A minibinder against the sulfurtransferase subunit TusC

The binder covered a mostly helical surface of TusC, a sulfurtransferase complex subunit from Hahellaceae, made up largely of alanine, leucine and phenylalanine, with aspartates in the adjoining loops. All structures and binding outcomes described here were computed rather than measured.

Target sequence: MQHSRHLAFVFLKPPYGRSLAADGLDMLLATAAFDQKITAIFLGSGLFNLLPGQSHDINMKNQTKAFASLPLFDVANVLVDEREIQRYGLNIEQFLLPVTAVSLASVREHLHAADHVHSF

Starting binder, 66 residues: MREKAERLMERLKEPSEEGYEEIKPVMDRYFDVDSAGGFLLLIRYVLAYIVGDEEEMMRVIEEAQQ

Predicted structure:
């Protein structure tokens, strides 16, 4: 029998300030290497990890570039909270990679389906 | 893990043929991509290349040689 797991990685913090998002991405990629199904979920200020920054801060630019590369590593699901998209007046095409806008009910369903959940 | 490494390199080719050409010899020389450890080193190296972190690229090669 195959031992694939479905893991959810929830990102709550922006790419600036004292953020653990970079550590979360490292864990996500290491896990993806071993035939795990990955769902990456961006809630609240976490969505800013997926947008072009207006700052010239090189650390923020490197972090958003890193998150934008998720498709190279065969990460299947990148979900963004539709409330934050609406709140900030964003167009889904502004994100640096393909994303799916989801409701909190859908987030809850994804979290219940996951074998393990990690937040950052 | 070699099949996964080959798929990663093919995906890289589309956005960056230059990246493919620069990374392929490094992978072939330093990373044992038949193993999980070698594939993880390749992942780190590709990511470092994408973000332009040359110090991390060198660290990954050094780790591969230990």
């Amino acid at each position: 029998m195959q031992h694939s797991r479905h893991l959810a990685f929830v990102f709550l913090k922006p790419p600036y300030g004292r953020s653990l998002a970079a550590d979360g991405l490292d864990m996500l990629l290491a896990t993806a290497a071993f035939d795990q199904k990955i769902t990456a979920i961006f809630l609240g200020s976490g969505l800013f990890n997926l947008l072009p920054g207006q700052s010239h801060d090189i650390n923020m630019k490197n972090q958003t570039k890193a998150f934008a590369s998720l498709p190279l590593f065969d990460v299947a699901n990148v979900l963004v909270d539709e409330r934050e998209i609406q709140r900030y007046g964003l167009n889904i095409e502004q994100f640096l990679l393909p994303v799916t806008a989801v409701s909190l009910a859908s987030v809850r369903e994804h979290l219940h389906a996951a074998d393990h959940v990690h937040s950052f | 893990m070699r099949e996964k490494a080959e798929r990663l390199m093919e995906r890289l080719k589309e956005p960056s043929e230059e990246g493919y050409e620069e990374i392929k010899p490094v992978m072939d020389r330093y990373f044992d991509v038949d193993s999980a450890g070698g594939f993880l080193l390749l992942i780190r190296y590709v990511l470092a290349y994408i973000v332009g972190d040359e110090e991390e690229m060198m660290r990954v090669i050094e780790e591969a040689q230990q």

Binder helix 1 lay against target L72 and F73 and formed salt bridges with D35 and D74. Helix 3 ran from target A30, A33 and F34 across F73 to N62 and A66. All swaps below are in the binder.

K4Y/I43V replaced a lysine paired with target D35 and an isoleucine resting on target F73. This variant was predicted to bind worse than the start, which remained the running best. It could not be placed reliably on the target, so no contacts explained the loss.

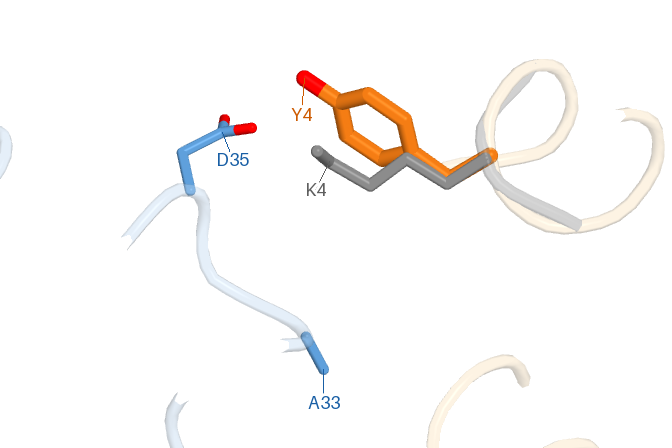
K4Y laid onto the starting pose near target A33 and D35, with the old side chain gray, the new one orange and target residues blue. The close-ups each come from a single predicted structure, whose polar contacts are dashed; a bond that most other predictions lack is treated as absent in the text.

K4Y/F39L combined the same lysine swap with a change to the phenylalanine touching target A33. The pair raised predicted potency and became the running best. Binder Y4 traded the salt bridge for packing on target A33 and a hydrogen bond to the F73 backbone. Binder L39 reached target A33 and F34, and binder I50 picked up target S69. The smaller leucine may have made room for the tyrosine beside target A33.

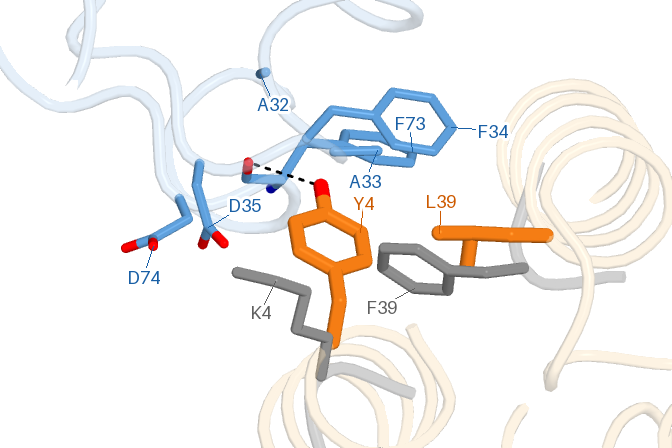
K4Y/F39L near target A33, F34, D35 and F73.

I43V, now alone, shortened the helix 3 residue lying on target F73. With it, the binder was modelled as binding more tightly, and the swap was kept. Valine still touched target F73, so the contact itself did not explain the gain. This design differed from K4Y/I43V only by F39L, suggesting that the tyrosine and valine combination needed the smaller residue at binder position 39.

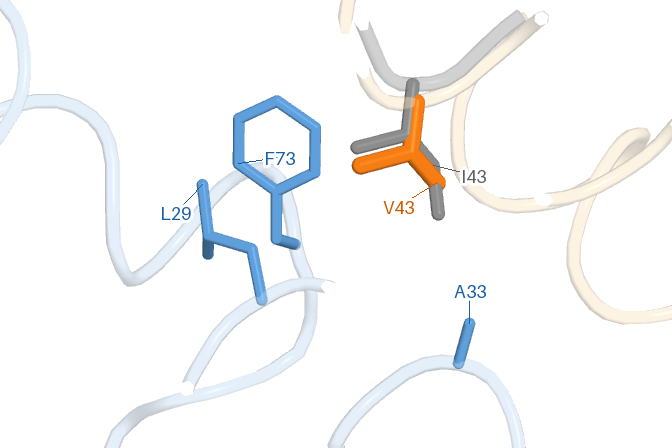
I43V near target L29, A33 and F73.

E56A removed a helix 4 charge that had no steady contact with the target. Predicted affinity stayed about level with the running best, and the swap was dropped. Alanine made no steady contact either, and binder I50 stopped packing on target K65 at no evident cost.

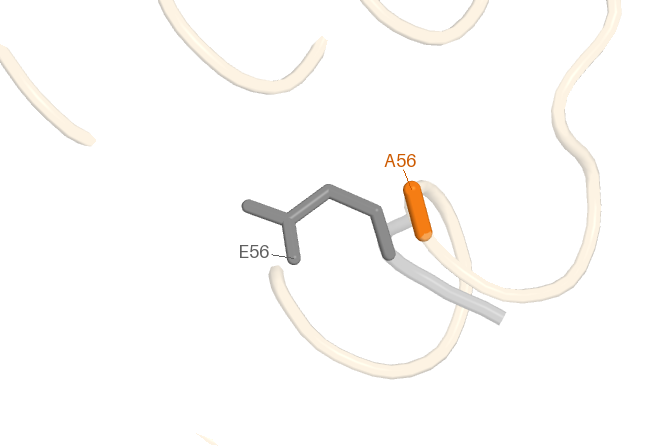
E56A, with no target residue close enough to draw.

Y4M/R7I/I50V changed three interface residues. In the running best, the tyrosine lay on target A33, F73 and D74 and held its backbone hydrogen bond, while the arginine paired with target D74. The isoleucine touched target K65, S69, L72 and F73, with a backbone hydrogen bond to K65. Against the running best, computed binding was far weaker. No reliable pose emerged, so the loss of the tyrosine and arginine interactions was only a possible cause.

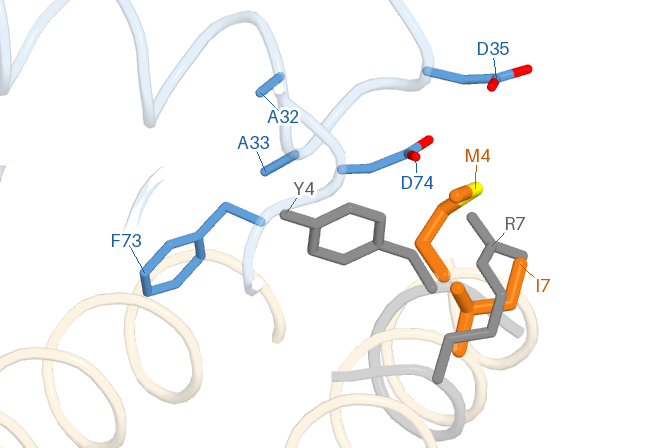
Y4M and R7I near target A33, F73 and D74.

M1K/L39M/L47F altered residues that touched, respectively, target F34, target A33 and F34, and target L29, A66 and F73. If tested, it would be expected to finish far behind the running best. Its placement was uncertain. A ring at binder position 47 may have crowded the target helices, or lysine may have suited target F34 poorly, but no swap was isolated.

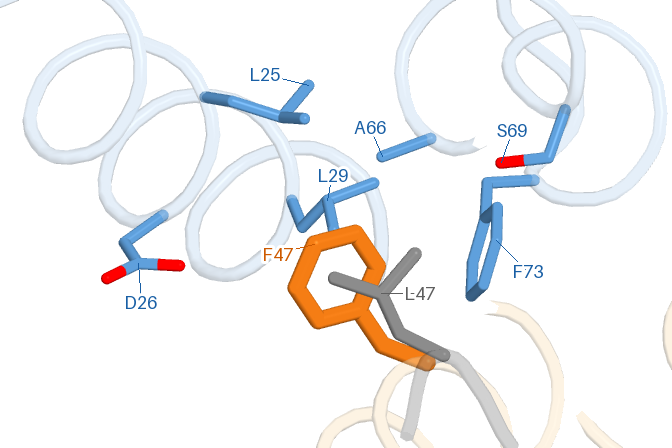
L47F near target L29, A66, S69 and F73.

Y4F/L40K/I50V removed the hydroxyl from the tyrosine bonded to target F73, replaced a leucine on target A30 and F34, and shortened the isoleucine beside target L72. The variant was predicted to bind far worse. Binder F4 packed against target A32, A33 and F73 without the hydrogen bond, K40 found no steady partner, and V50 only grazed the target. Binder L39 lost target F34, although binder V51 gained target K65. The missing hydrogen bond and a charge facing a nonpolar patch were both plausible causes.

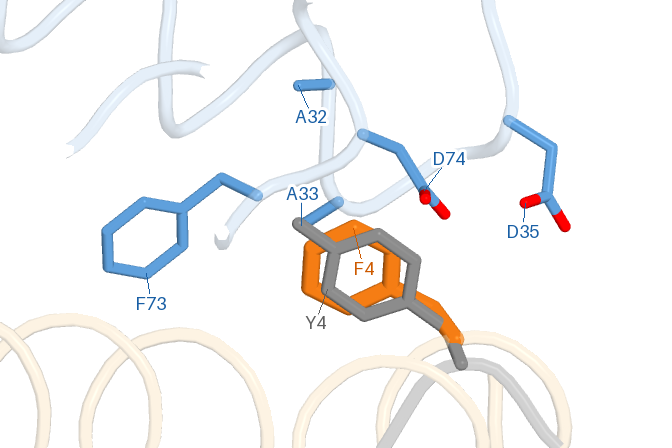
Y4F near target A32, A33 and F73.

R11N/L39M/V43F replaced an arginine that lay on target L72 and paired with D74, along with the leucine on target A33 and F34 and the valine on target F73. These swaps left the binder far less potent in the prediction, with no dependable pose. Asparagine cannot form a salt bridge, and phenylalanine may have been too large where valine had outperformed isoleucine. L39M had now appeared in two large losses, but never alone.

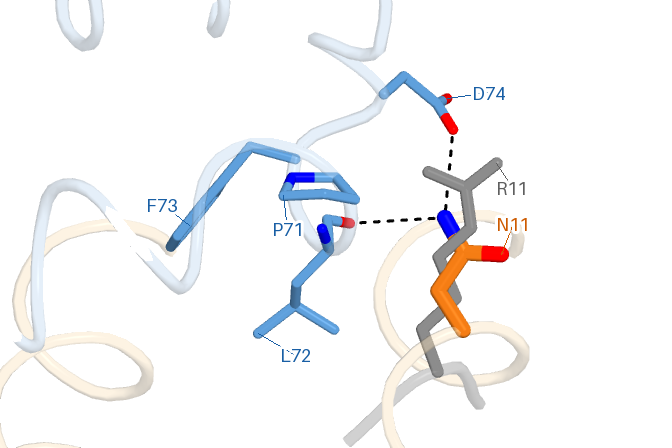
R11N near target L72, F73 and D74.

Y4R/R7K/A36P changed the tyrosine on target A33, F73 and D74, the arginine paired with target D74, and an alanine on target F34. With these swaps, the binder was modelled as holding the target far more loosely. Binder R4 turned to target D35, K7 made no steady contact, and P36 still touched target F34. Binder L8 and L12 both lost target L72, and binder I50 lost its packing on target K65. Helix 1 appeared to have loosened, with the new salt bridge failing to compensate.

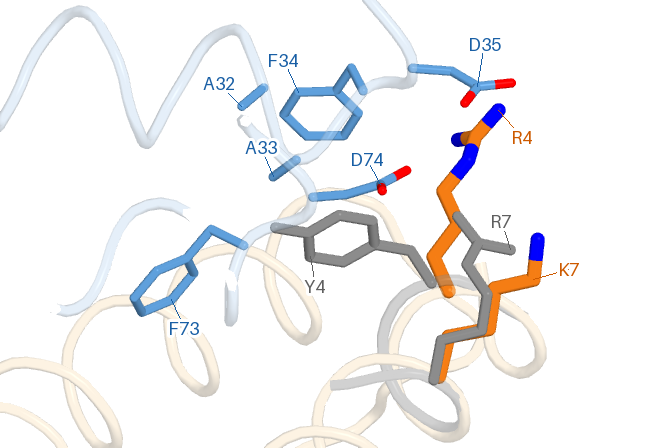
Y4R and R7K near target A33, D35, F73 and D74.

E21R/E22K/I50V reversed two helix 2 charges with no steady target contact and trimmed the isoleucine on target K65, S69, L72 and F73. Predicted affinity rose above the running best, and all three swaps were carried forward. Binder R21 and K22 stayed off the interface, V50 only brushed target K65, S69 and L72, and binder V51 gained target K65. These contacts did not clearly explain the gain, though the added positive charge may have favored the target's aspartates at a distance. I50V was at least tolerated here, which pointed toward its companion swaps in the earlier losses.

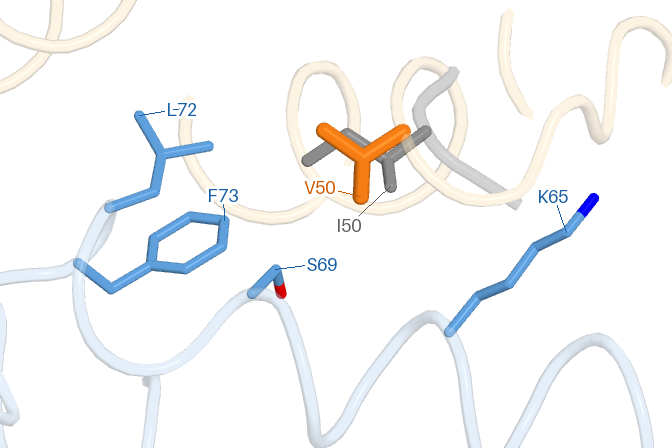
I50V near target K65, S69, L72 and F73.

K13R/S16D changed a helix 1 residue and a loop residue, neither in steady contact with the target. Compared with the running best, computed binding was about equivalent, and the pair was not kept. Neither new residue engaged the target. Binder Y4 lost its packing on target F73 and D74, and binder L12 lost target L72, suggesting that those contacts had some slack.

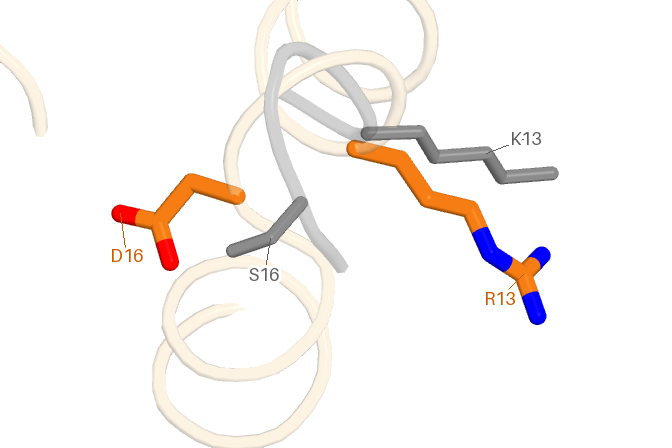
K13R/S16D, with no target residue close enough to draw.

L8A cut back a helix 1 leucine that rested on target L72 and F73. In a test, it would be expected to fall far behind the running best. No reliable pose was found. Because the swap stood alone, the loss belonged to this position, probably because alanine was too short to cover the two large nonpolar target residues.

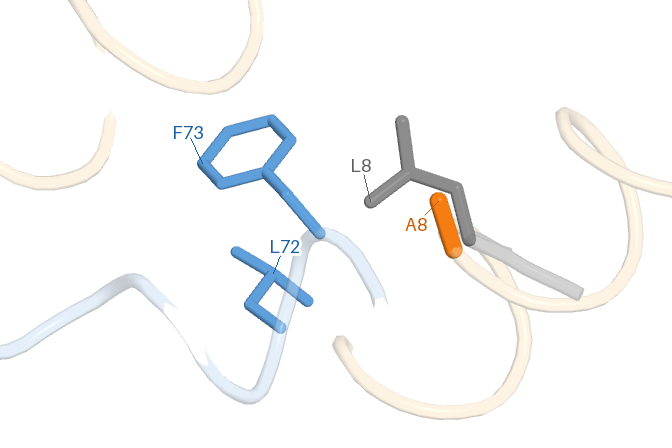
L8A near target L72 and F73.

M9L/G37A changed residues in helices 1 and 3 that lacked steady target contacts. The variant was predicted to bind about equally well, and the running best stood. Neither replacement engaged the target, which likely explained the result.

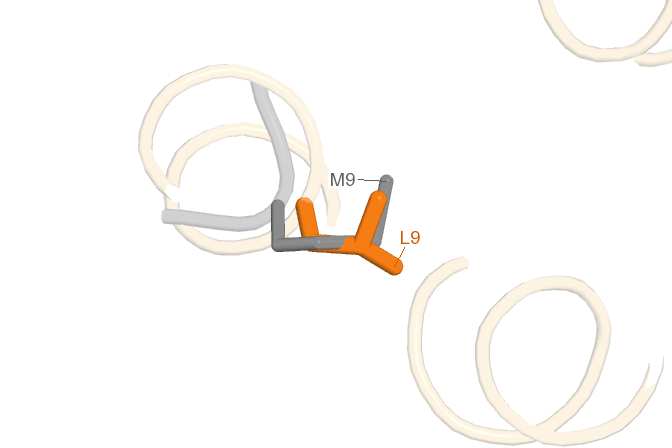
M9L, with no target residue in drawing range.

D32N/G37A/L41S altered one loop position and two in helix 3, all outside the interface. The swaps left predicted potency about unchanged and were set aside. The new residues made no steady target contact, and binder Y4 again lost its packing on target F73 and D74 without apparent penalty.

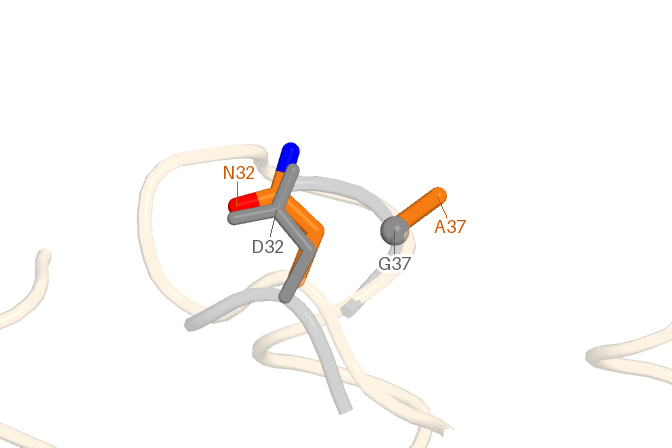
D32N and G37A, with no target residue in drawing range.

M9L/K13R/S16D recombined swaps at positions with no lasting target contact. With them, the binder was expected to bind much as before, so the running best was retained. The new side chains stayed off the target. Binder Y4 lost the same packing and binder R7 lost its salt bridge to target D74, suggesting that this bridge was dispensable here.

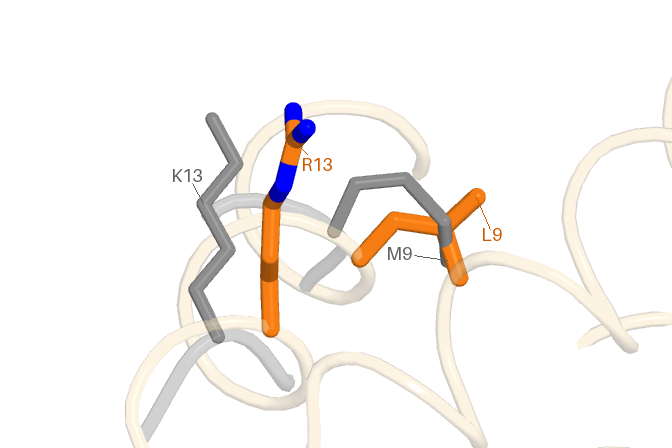
M9L and K13R, with no target residue near enough to show.

M9L/K13R/D32N likewise changed three residues outside the interface. Its predicted affinity stayed roughly level with the running best, and it was not adopted. No contacts changed, consistent with conservative swaps away from the target.

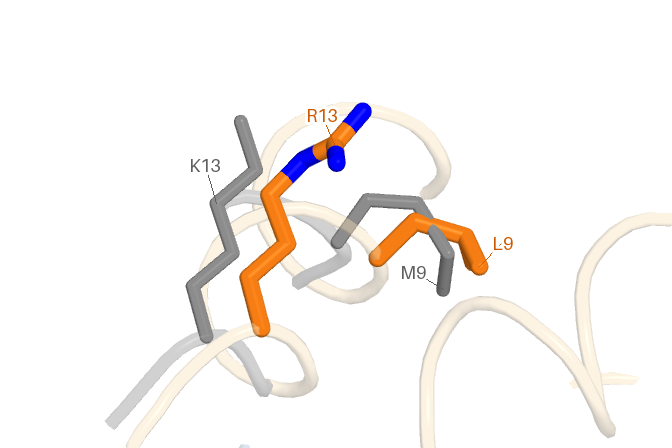
M9L and K13R, without a target residue in drawing range.

E14A/S16D removed one negative charge and added another in the loop after helix 1, where neither residue steadily touched the target. Against the running best, computed binding was about equivalent, and the swaps were left out. Neither new residue made a steady contact, and the only loss was the packing of binder Y4 on target D74.

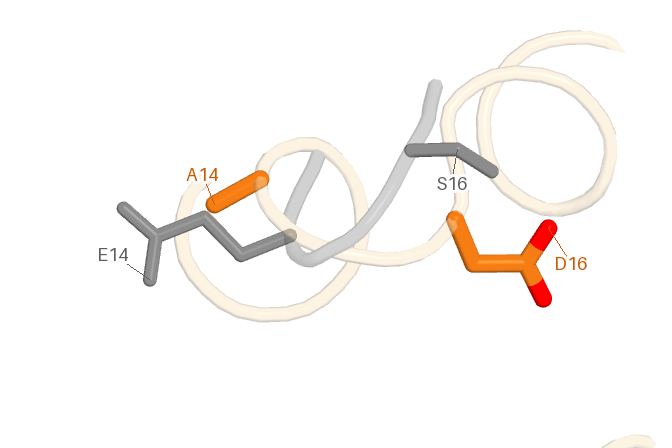
E14A/S16D, with no target residue near enough to show.

The best design overall carried K4Y/E21R/E22K/F39L/I43V/I50V. It was predicted to bind far better than the start, with a confidently modelled interface.

Final binder: MREYAERLMERLKEPSEEGYRKIKPVMDRYFDVDSAGGLLLLVRYVLAYVVGDEEEMMRVIEEAQQ

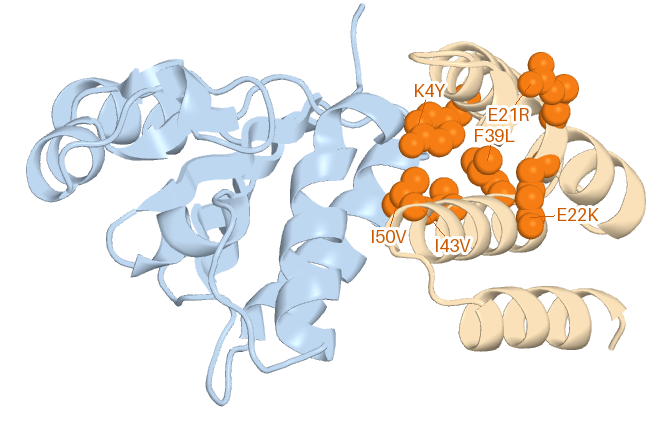
The final complex, with the target pale blue, the binder pale orange and side chains that differ from the start as orange spheres.

The predictions favored a binder that covered target A33, F34, L72 and F73 with closely fitted nonpolar side chains. On binder helix 1, this meant leucine at 8, the clearest single requirement, tyrosine at 4 hydrogen bonded to the target F73 backbone, and arginines at 11 and, less critically, 7 facing target D74. On helix 3, it meant leucines at 39, 40 and 47 and valines at 43, 46 and 51, with valine sufficient at 50. Positive charges at binder 21 and 22 accompanied a gain, while other swaps outside the interface made little difference. The predictions disfavored alanine at binder position 8 and, on the weaker evidence of combined swaps, replacing the tyrosine at 4 or the arginine at 11, placing a charge at 40, or putting an aromatic ring at 43 or 47.